The target is the gamma subunit of dissimilatory-type sulfite reductase from Candidatus Aminicenantes bacterium ADurb.Bin147.

Target sequence: MPLKTYGNTTVDVDAEGYLTDFSQWTRTVAEAIAAEEGFAALGPAHWKVIEFMQKEYKENGQVPSIRRLNKSGVASTKELYELFPGGPAKKAARIAGLKKPEGCV

Starting nanobody, numbered sequentially along the chain: QVQLQESGGGLVQPGGSLRLSCIASGRNGRLISYGWFRQVPGKERTFVSGINDEGDDTYYVNSVKGRFTISRDRAKNTVYLQMNSLKPEDTAVYYCAAQHSVGSAGYWGQGTQVTVSS

Predicted starting complex, target first:
Amino acid sequence: MPLKTYGNTTVDVDAEGYLTDFSQWTRTVAEAIAAEEGFAALGPAHWKVIEFMQKEYKENGQVPSIRRLNKSGVASTKELYELFPGGPAKKAARIAGLKKPEGCV
Amino acid sequence: QVQLQESGGGLVQPGGSLRLSCIASGRNGRLISYGWFRQVPGKERTFVSGINDEGDDTYYVNSVKGRFTISRDRAKNTVYLQMNSLKPEDTAVYYCAAQHSVGSAGYWGQGTQVTVSS
């Protein structure tokens, strides 16, 4: 799998740019992935979603769908598209260091 | 154009309490979201708690849930973090952050030191 370097951190990603293992995730890596996705920076609203997604993954082994995120109250579907334009589930999962969301099946 | 100023940090014994304040000022600052982050030297800044502009939607990371309370006084344009039952591992520089629209970059304060030591 290809290696990517973010500053002084080298990580192993799959062909679509998802971390192959969460132990590689740091907030610096998350900011670098966000920059690749075209975000200026991650603000409090972004970090709220990222933290929720990581907590859900740790507890349930599942990457939350847009539907799950909306029902949880962490962010509405509209807010998710505004926070992570052009593919909110995929981009948020990638930034959070999680696996590709199942909604792509 | 938005400026954030934190205050309320200090030295406190384990089990003690502190209340952090963050005053937002500046023009064109319709802020939609606020958060507290903390940073231990040599470590990354980490998210602690968030609140929306209305003050009715709060979020806490598990390590502070039940001990910390985020709140907002819209009249004073201030966000608070009430920190109770403080532990040595809460020692960090605490930063206030805000975001004025979903697609915009965030704003950060300069930080306030919290030290929990016996």
């Amino acid at each position: 799998m290809p290696l990517k370097t973010y500053g002084n951190t080298t990580v192993d990603v799959d062909a679509e740019g998802y971390l192959t293992d969460f132990s590689q995730w740091t907030r610096t890596v998350a900011e670098a992935i966000a920059a690749e996705e075209g975000f200026a920076a991650l603000g409090p609203a972004h970090w709220k979603v990222i933290e929720f997604m990581q907590k859900e993954y740790k507890e349930n082994g599942q990457v939350p769908s847009i539907r799950r995120l909306n029902k949880s109250g962490v962010a509405s579907t509209k807010e998710l598209y505004e926070l992570f334009p052009g593919g909110p589930a995929k981009k948020a999962a990638r930034i959070a260091g999680l696996k590709k969301p199942e909604g792509c099946v | 154009q938005v400026q954030l100023q934190e205050s309320g940090g200090g030295l406190v014994q384990p089990g003690g309490s502190l209340r952090l304040s963050c005053i937002a000022s500046g023009r064109n600052g319709r802020l939609i979201s606020y958060g507290w982050f903390r940073q231990v030297p040599g470590k990354e800044r980490t998210f602690v708690s968030g609140i929306n502009d209305e003050g009715d939607d709060t979020y806490y990371v598990n390590s502070v849930k039940g001990r910390f309370t985020i709140s907002r006084d819209r009249a004073k344009n201030t966000v608070y973090l009430q920190m109770n039952s403080l532990k040595p591992e809460d020692t960090a520089v605490y930063y206030c952050a805000a975001q004025h629209s979903v697609g915009s970059a965030g704003y950060w304060g300069q930080g306030t030191q919290v030290t929990v030591s016996s």

All structures and binding effects described here come from computation rather than measurement.

## Mutant 1

What does Gln99→Tyr do in the nanobody's CDR3 loop?

Predicted binding is reduced. Neither the starting design nor this aromatic variant has a reliably modelled position on the target, so contacts cannot explain the difference. The start remains the incumbent, the best design so far.

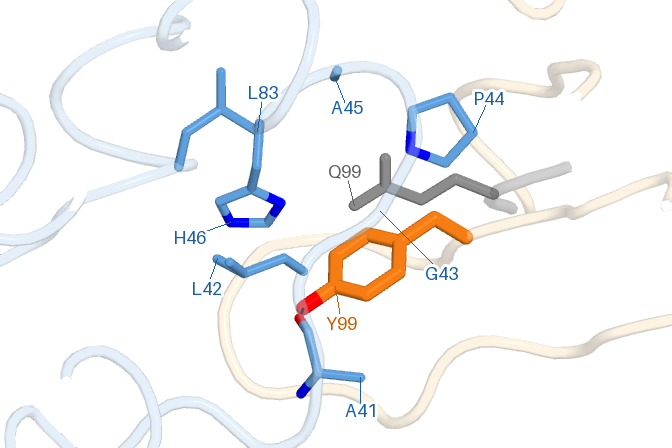
Gln99→Tyr near target residues Ala41 to His46 and Leu83, with the old side chain gray, the new one orange and target residues blue. In every panel, a dashed line is a polar contact in that particular model; the description keeps to bonds found in a majority of the models.

## Mutant 2

How does Asp57→Asn/Tyr59→Ser/Ala98→Glu fare?

The combination is predicted to be deleterious. CDR2 loses a charge and an aromatic ring while CDR3 gains a charge, but the docking stays uncertain and no single change can be blamed.

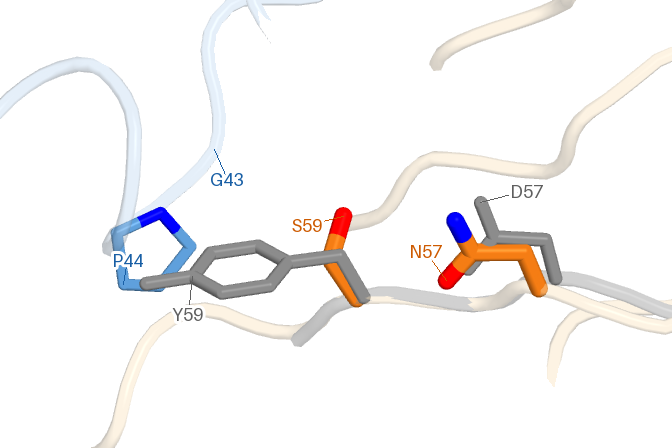
Tyr59→Ser and Asp57→Asn by the target's Gly43 and Pro44, with the old binder overlaid on the new pose.

## Mutant 3

What if CDR3 takes an acid, with Gln99→Asp?

This is expected to reduce affinity. Like tyrosine, the short, charged aspartate leaves the nanobody without a dependable binding mode, and Gln99 stays.

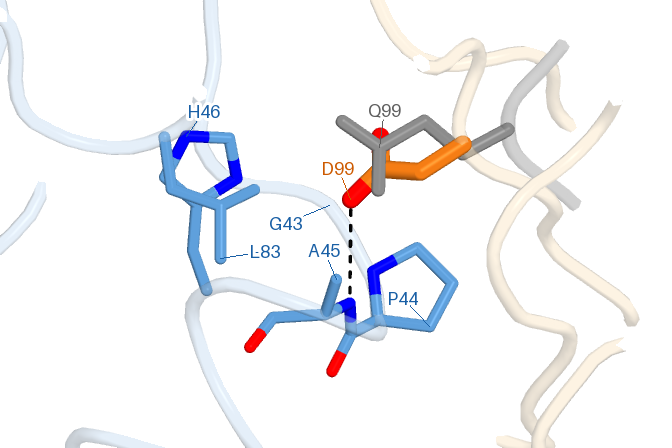
Gln99→Asp alongside target residues Gly43 to His46 and Leu83.

## Mutant 4

What is the effect of Gly35→Lys in CDR1?

It is predicted to diminish binding. A long, positive side chain appears where there was none, though the placement is too uncertain to say what it meets.

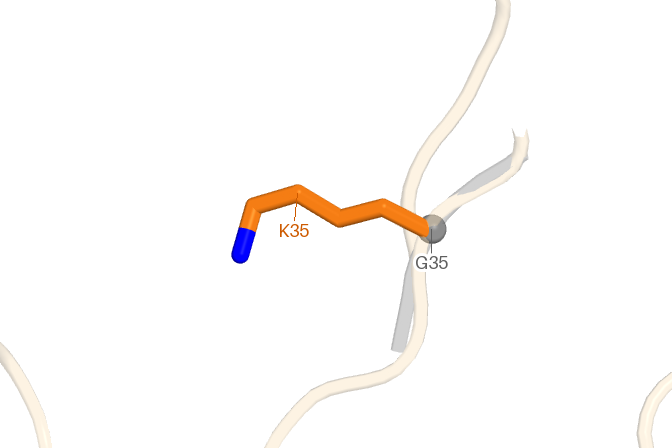
Gly35→Lys, with the old binder overlaid on the new pose and no target residue near enough to draw.

## Mutant 5

How does Asp57→Ser in CDR2 compare with the incumbent?

Predicted binding is reduced. Swapping the carboxylate for a neutral hydroxyl yields no settled complex, so the cause remains open.

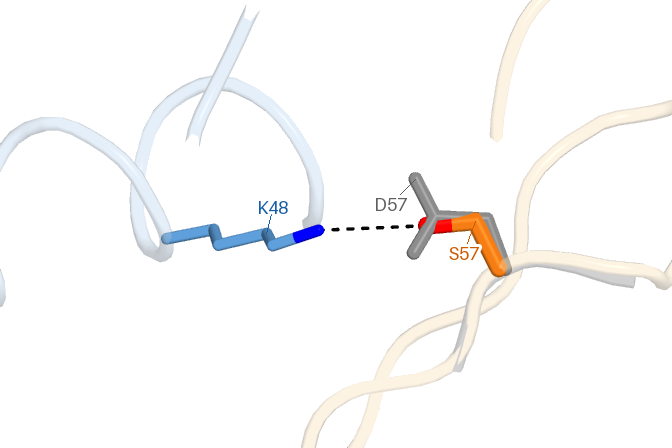
Asp57→Ser near the target's Lys48, with the old binder superimposed on the new pose.

## Mutant 6

What happens with Ser33→Lys in CDR1?

The change is predicted to be deleterious. It adds length and positive charge, but there are no trustworthy contacts to interpret before or after.

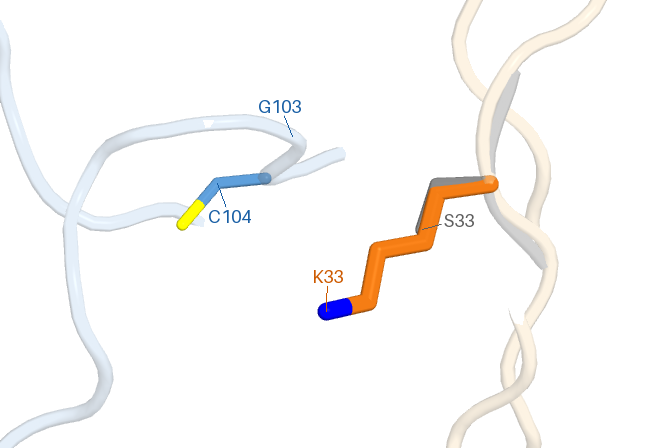
Ser33→Lys near the target's Gly103 and Cys104, with the old binder overlaid on the new pose.

## Mutant 7

What follows from Tyr59→Met in CDR2?

Affinity is expected to fall. A flexible hydrophobic chain in place of the ring still leaves the docking unresolved, and the starting design remains the incumbent.

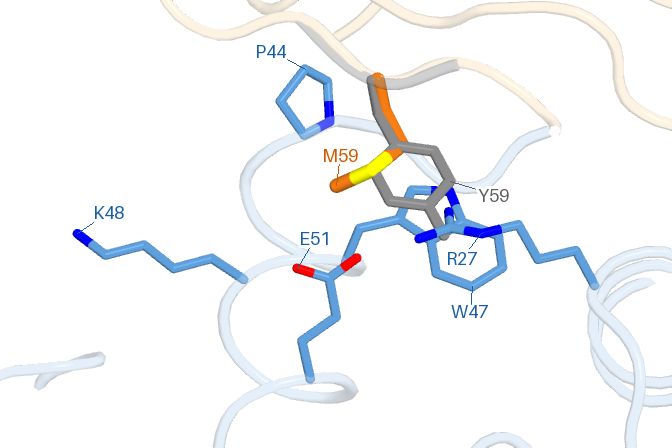
Tyr59→Met among target residues Arg27, Pro44, Trp47, Lys48 and Glu51, with the old binder superimposed on the new pose.

## Mutant 8

What does Ala97→Met do at the base of CDR3?

It is predicted to boost binding. The nanobody now takes a well-defined position, with Met97 resting against the target's Gly43 and Pro44, where a loop enters a helix. Glycine and proline offer a compact, largely nonpolar surface, which methionine can probably reach and alanine cannot. This mutant becomes the incumbent.

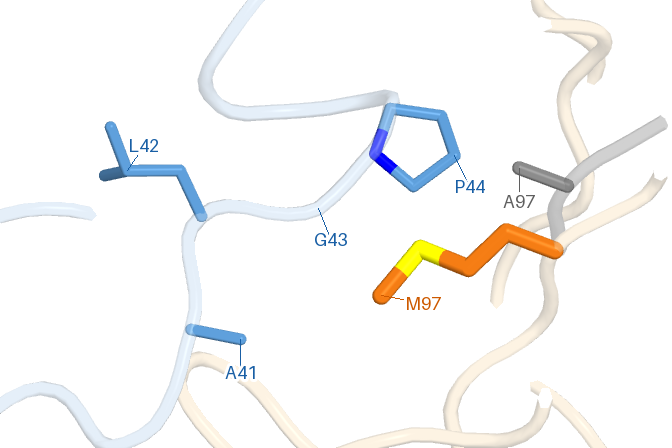
Ala97→Met beside target residues Ala41, Leu42, Gly43 and Pro44.

## Mutant 9

How does Tyr34→Trp/Tyr59→Phe/Gly103→Pro perform?

Predicted binding is improved. In CDR1, Trp34 only grazes the target's Pro44, as tyrosine did, and in CDR2, Phe59 keeps the packing against target Lys48 and Glu51. In CDR3, Gly103 made backbone hydrogen bonds to target Ala40 and Ala41; Pro103 keeps the bond to Ala40 and adds nonpolar contact with target Phe39 and Pro85.

Elsewhere, the binder's Ser33 hydrogen-bonds to the backbone of target Ala45, Gln99 meets Pro44, and Met97 trades Pro44 for Leu42. Binder Asp57 moves away from the like-charged target Glu79, while binder Asn62 leaves Lys55. No change can be credited alone, and all three pass into the incumbent.

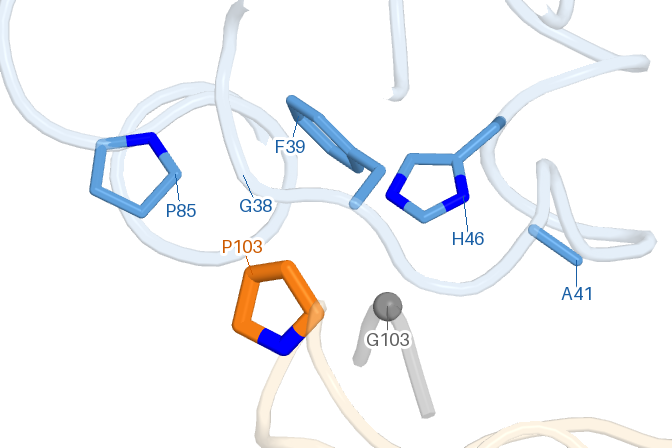
Gly103→Pro with target residues Gly38, Phe39, Ala41, His46 and Pro85.

## Mutant 10

What comes of Pro103→Ala in CDR3?

This is expected to enhance affinity. Local contacts do not explain it: Ala103 gives up proline's packing and hydrogen bond and merely brushes target Ala40.

Nearby, however, binder Val102 gains hydrophobic contact with target Leu83, and Met97 returns from Leu42 to Pro44. A better-seated CDR3 may outweigh the costs, which include the loss of Ser33's hydrogen bond, binder Phe37 leaving Pro44, and Asp57 nearing Glu79 again. Ala103 is carried forward.

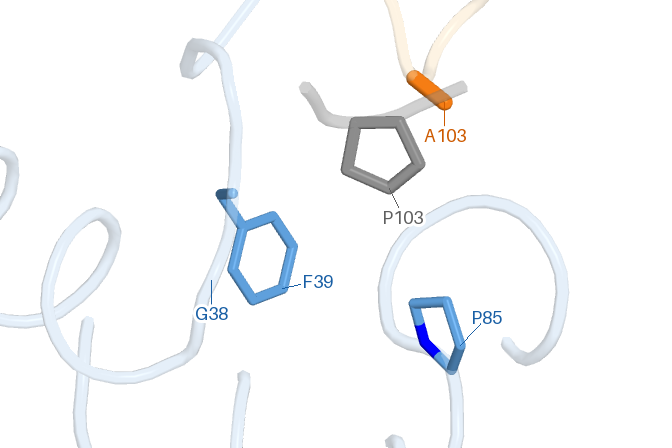
Pro103→Ala near the target's Gly38, Phe39 and Pro85.

## Mutant 11

What is the result of Gly35→Arg in CDR1?

Predicted binding is sharply reduced. Gly35 sits at the edge of contact with target Pro44, and with arginine there the complex loses its defined arrangement. There is probably too little room for a long, charged side chain, which would also fit the earlier lysine result. Glycine stays.

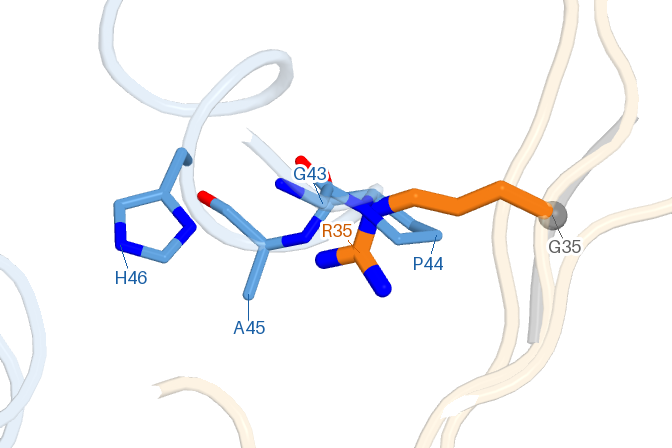
Gly35→Arg by target residues Gly43 to His46, with the mutant overlaid on the earlier design's pose.

## Mutant 12

How does Ser104→Pro affect CDR3?

It is predicted to be strongly deleterious. Ser104 only skims target Ala40 and Ala41, whereas Pro104 forms a backbone hydrogen bond with Ala40. Binder Phe37 and Gln99 also gain packing in the Gly43–Pro44 region, and Asp57 moves clear of Glu79.

These apparent gains do not account for the outcome. Val102 does lose target Leu83, suggesting that proline's constrained backbone reshapes the loop unfavorably. The incumbent keeps Ser104.

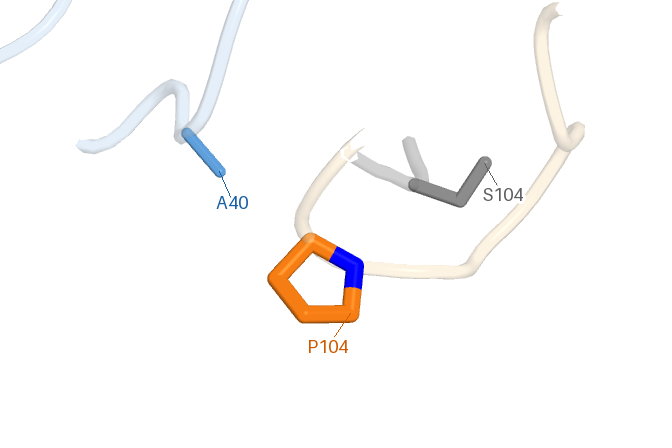
Ser104→Pro next to the target's Ala40.

## Mutant 13

What about Ser33→Asp/Phe59→Tyr/Ser104→Pro?

Together they are expected to reduce affinity greatly. In the incumbent, Ser33 lightly touches target Pro44 and Ala45, Phe59 lies against Lys48 and Glu51, and Ser104 skims Ala40 and Ala41. The mutant cannot be placed reliably. Pro104 is a likely contributor given its result alone, but the other changes may matter too, and none is kept.

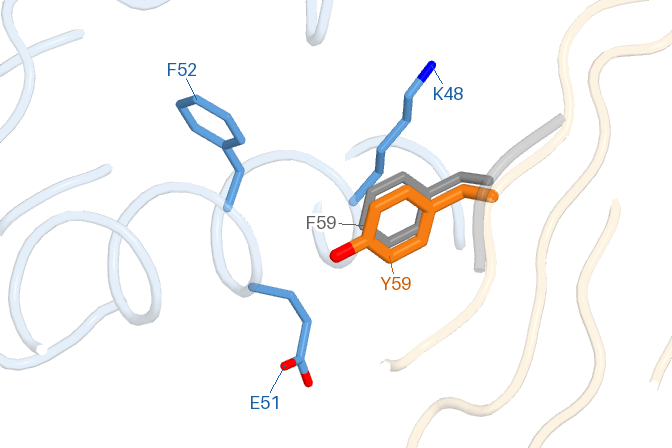
Phe59→Tyr with the target's Lys48, Glu51 and Phe52.

## Mutant 14

How does Gly35→Glu/Asp57→Ala/Phe59→Tyr turn out?

The set is predicted to diminish binding severely, and no dependable pose remains. Glutamate adds bulk and charge where Gly35 borders target Pro44. Alanine removes Asp57's salt bridge to target Lys48, although it also removes the like-charge pairing with Glu79. Crowding and the lost bridge are both plausible causes, inseparable here from the added hydroxyl at 59. The incumbent stands.

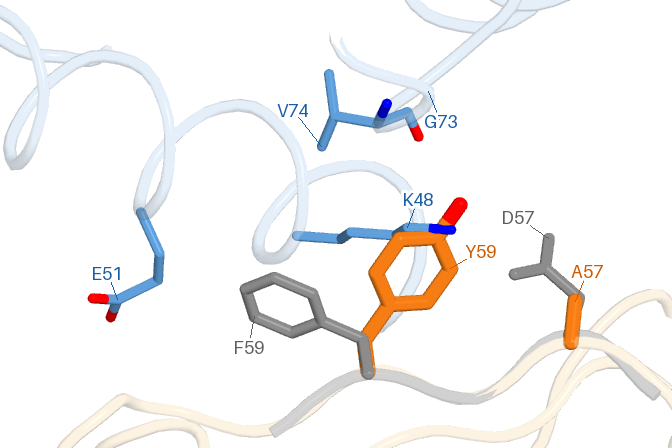
Phe59→Tyr and Asp57→Ala near target Lys48, Glu51, Gly73 and Val74, with the mutant overlaid on the earlier design's pose.

## Mutant 15

What does Gly50→Pro do in CDR2?

The change is predicted to be beneficial. Gly50 scarcely reaches target Pro44, while the proline ring nestles against both Pro44 and Lys48. In the binder's framework, Phe37 regains Pro44 and Phe47 picks up Glu51. The compact ring probably fills a gap against the target helix and helps these aromatic neighbors settle. This is the new incumbent.

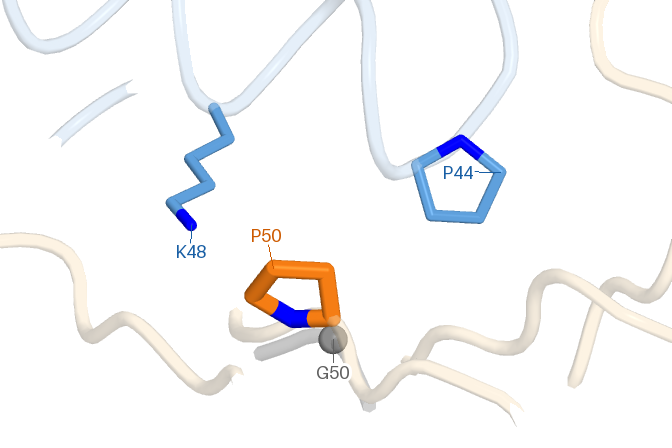
Gly50→Pro beside the target's Pro44 and Lys48.

## Mutant 16

What happens when Ala103→Gly restores the original CDR3 residue?

Predicted binding drops steeply. Alanine's faint contact with target Ala40 gives way to backbone hydrogen bonds with Ala40 and Ala41, so the contacts alone do not explain the loss. One possibility is that glycine leaves the loop too flexible and proline constrains it awkwardly, with alanine a suitable compromise. Ala103 is retained.

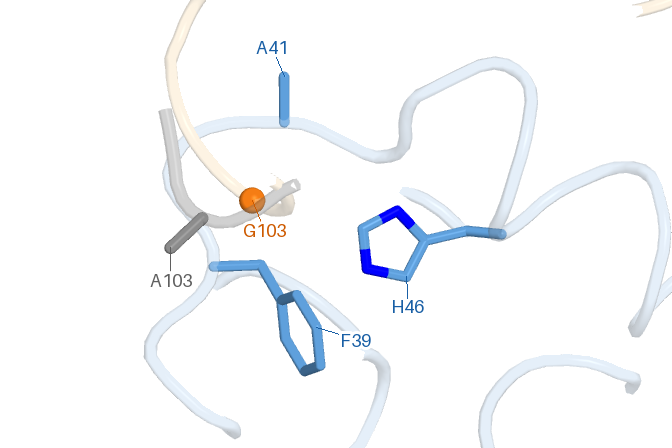
Ala103→Gly near target residues Phe39, Ala41 and His46.

## Mutant 17

What is the effect of Ser104→Thr in CDR3?

It is predicted to be essentially neutral. Threonine brushes target Ala40 and Ala41 just as serine does, and its extra methyl group finds no new partner. Unlike proline, it probably leaves the loop's shape intact. The incumbent is unchanged.

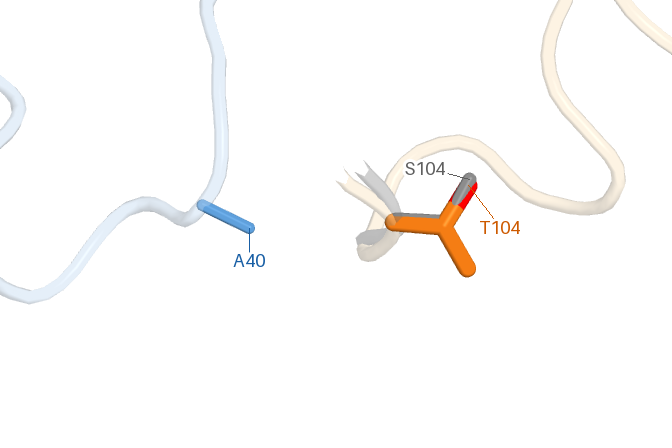
Ser104→Thr beside the target's Ala40.

## Mutant 18

How does Phe59→Tyr fare by itself in CDR2?

Predicted binding is about unchanged. The ring still lies against target Lys48 but exchanges Glu51 for Phe52, and binder Lys65 comes near the like-charged target Lys55. Either aromatic residue seems able to cover the lysine's hydrocarbon stem, which suggests this change was not the main liability in mutants 13 and 14. Phe59 stays.

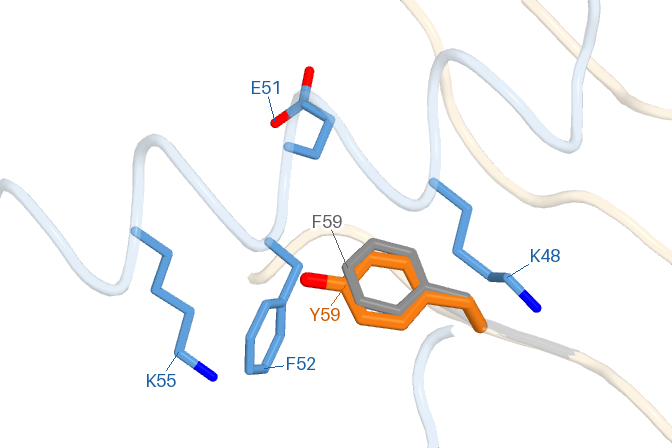
Phe59→Tyr among target residues Lys48, Glu51, Phe52 and Lys55.

## Mutant 19

What does Gln99→Ala/Ser104→Phe/Ala105→Arg do to CDR3?

It is expected to reduce affinity markedly. Gln99 had lightly touched target Gly43 and Pro44, and Ser104 and Ala105 had skimmed Ala40 and Ala41; the mutant has no reliable placement. Bulky side chains may not fit beside that target loop, though the loss of glutamine could also contribute. The incumbent is kept.

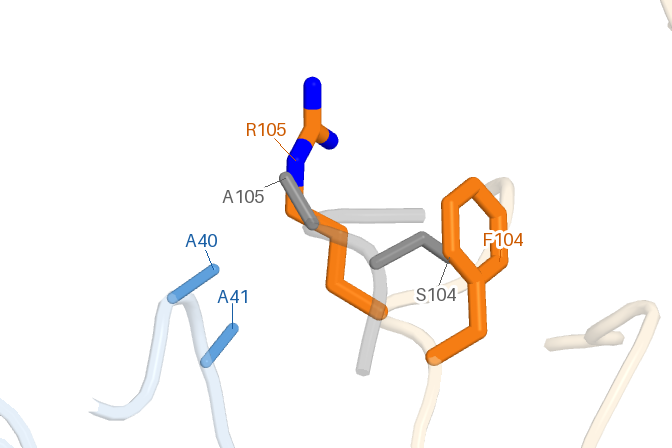
Ser104→Phe and Ala105→Arg by the target's Ala40 and Ala41.

## The best design and what the target favors

Mutant 15 is the best overall, carrying Tyr34→Trp/Gly50→Pro/Tyr59→Phe/Ala97→Met/Gly103→Ala. Its predicted binding is greatly improved over the start, and its interface is modelled with confidence.

Final sequence: QVQLQESGGGLVQPGGSLRLSCIASGRNGRLISWGWFRQVPGKERTFVSPINDEGDDTFYVNSVKGRFTISRDRAKNTVYLQMNSLKPEDTAVYYCMAQHSVASAGYWGQGTQVTVSS

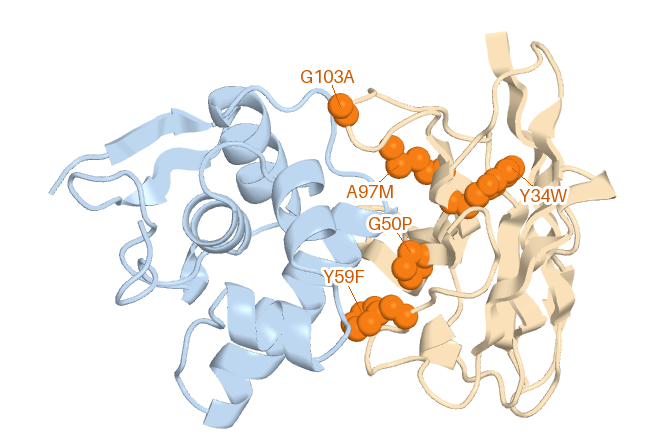
The final complex, with the target pale blue, the binder pale orange and side chains that differ from the start as orange spheres.

The predictions favor nonpolar coverage of the target helix beginning at Pro44. That proline is surrounded by the binder's Met97, Pro50, Phe37 and Phe47, and the two phenylalanines also reach Trp47. A long hydrophobic residue at binder position 97 and a compact ring at 50 each improve predicted binding as single changes.

Target Lys48 suits both packing and charge pairing. Binder Phe47, Pro50 and an aromatic residue at 59, either phenylalanine or tyrosine, lie against it, while Asp57 supplies a salt bridge despite the nearby target Glu79. Further along the helix, binder Val61 meets Glu51 and Asn62 meets Lys55. Framework Glu44 hydrogen-bonds to target Arg27 and Thr28, and Thr46 rests on Arg27, although these framework positions are never varied.

In CDR3, the predictions favor alanine at 103 and serine or threonine at 104, with Val102 against target Leu83. They disfavor large or charged residues at 35, glycine or proline at 103, and proline at 104, and more tentatively bulky residues at 104 and 105 or replacement of Gln99 or Asp57. Extra backbone hydrogen bonds to the target's Ala40–Ala41 loop are a poor guide, since mutants that gain them can still lose much of their predicted affinity.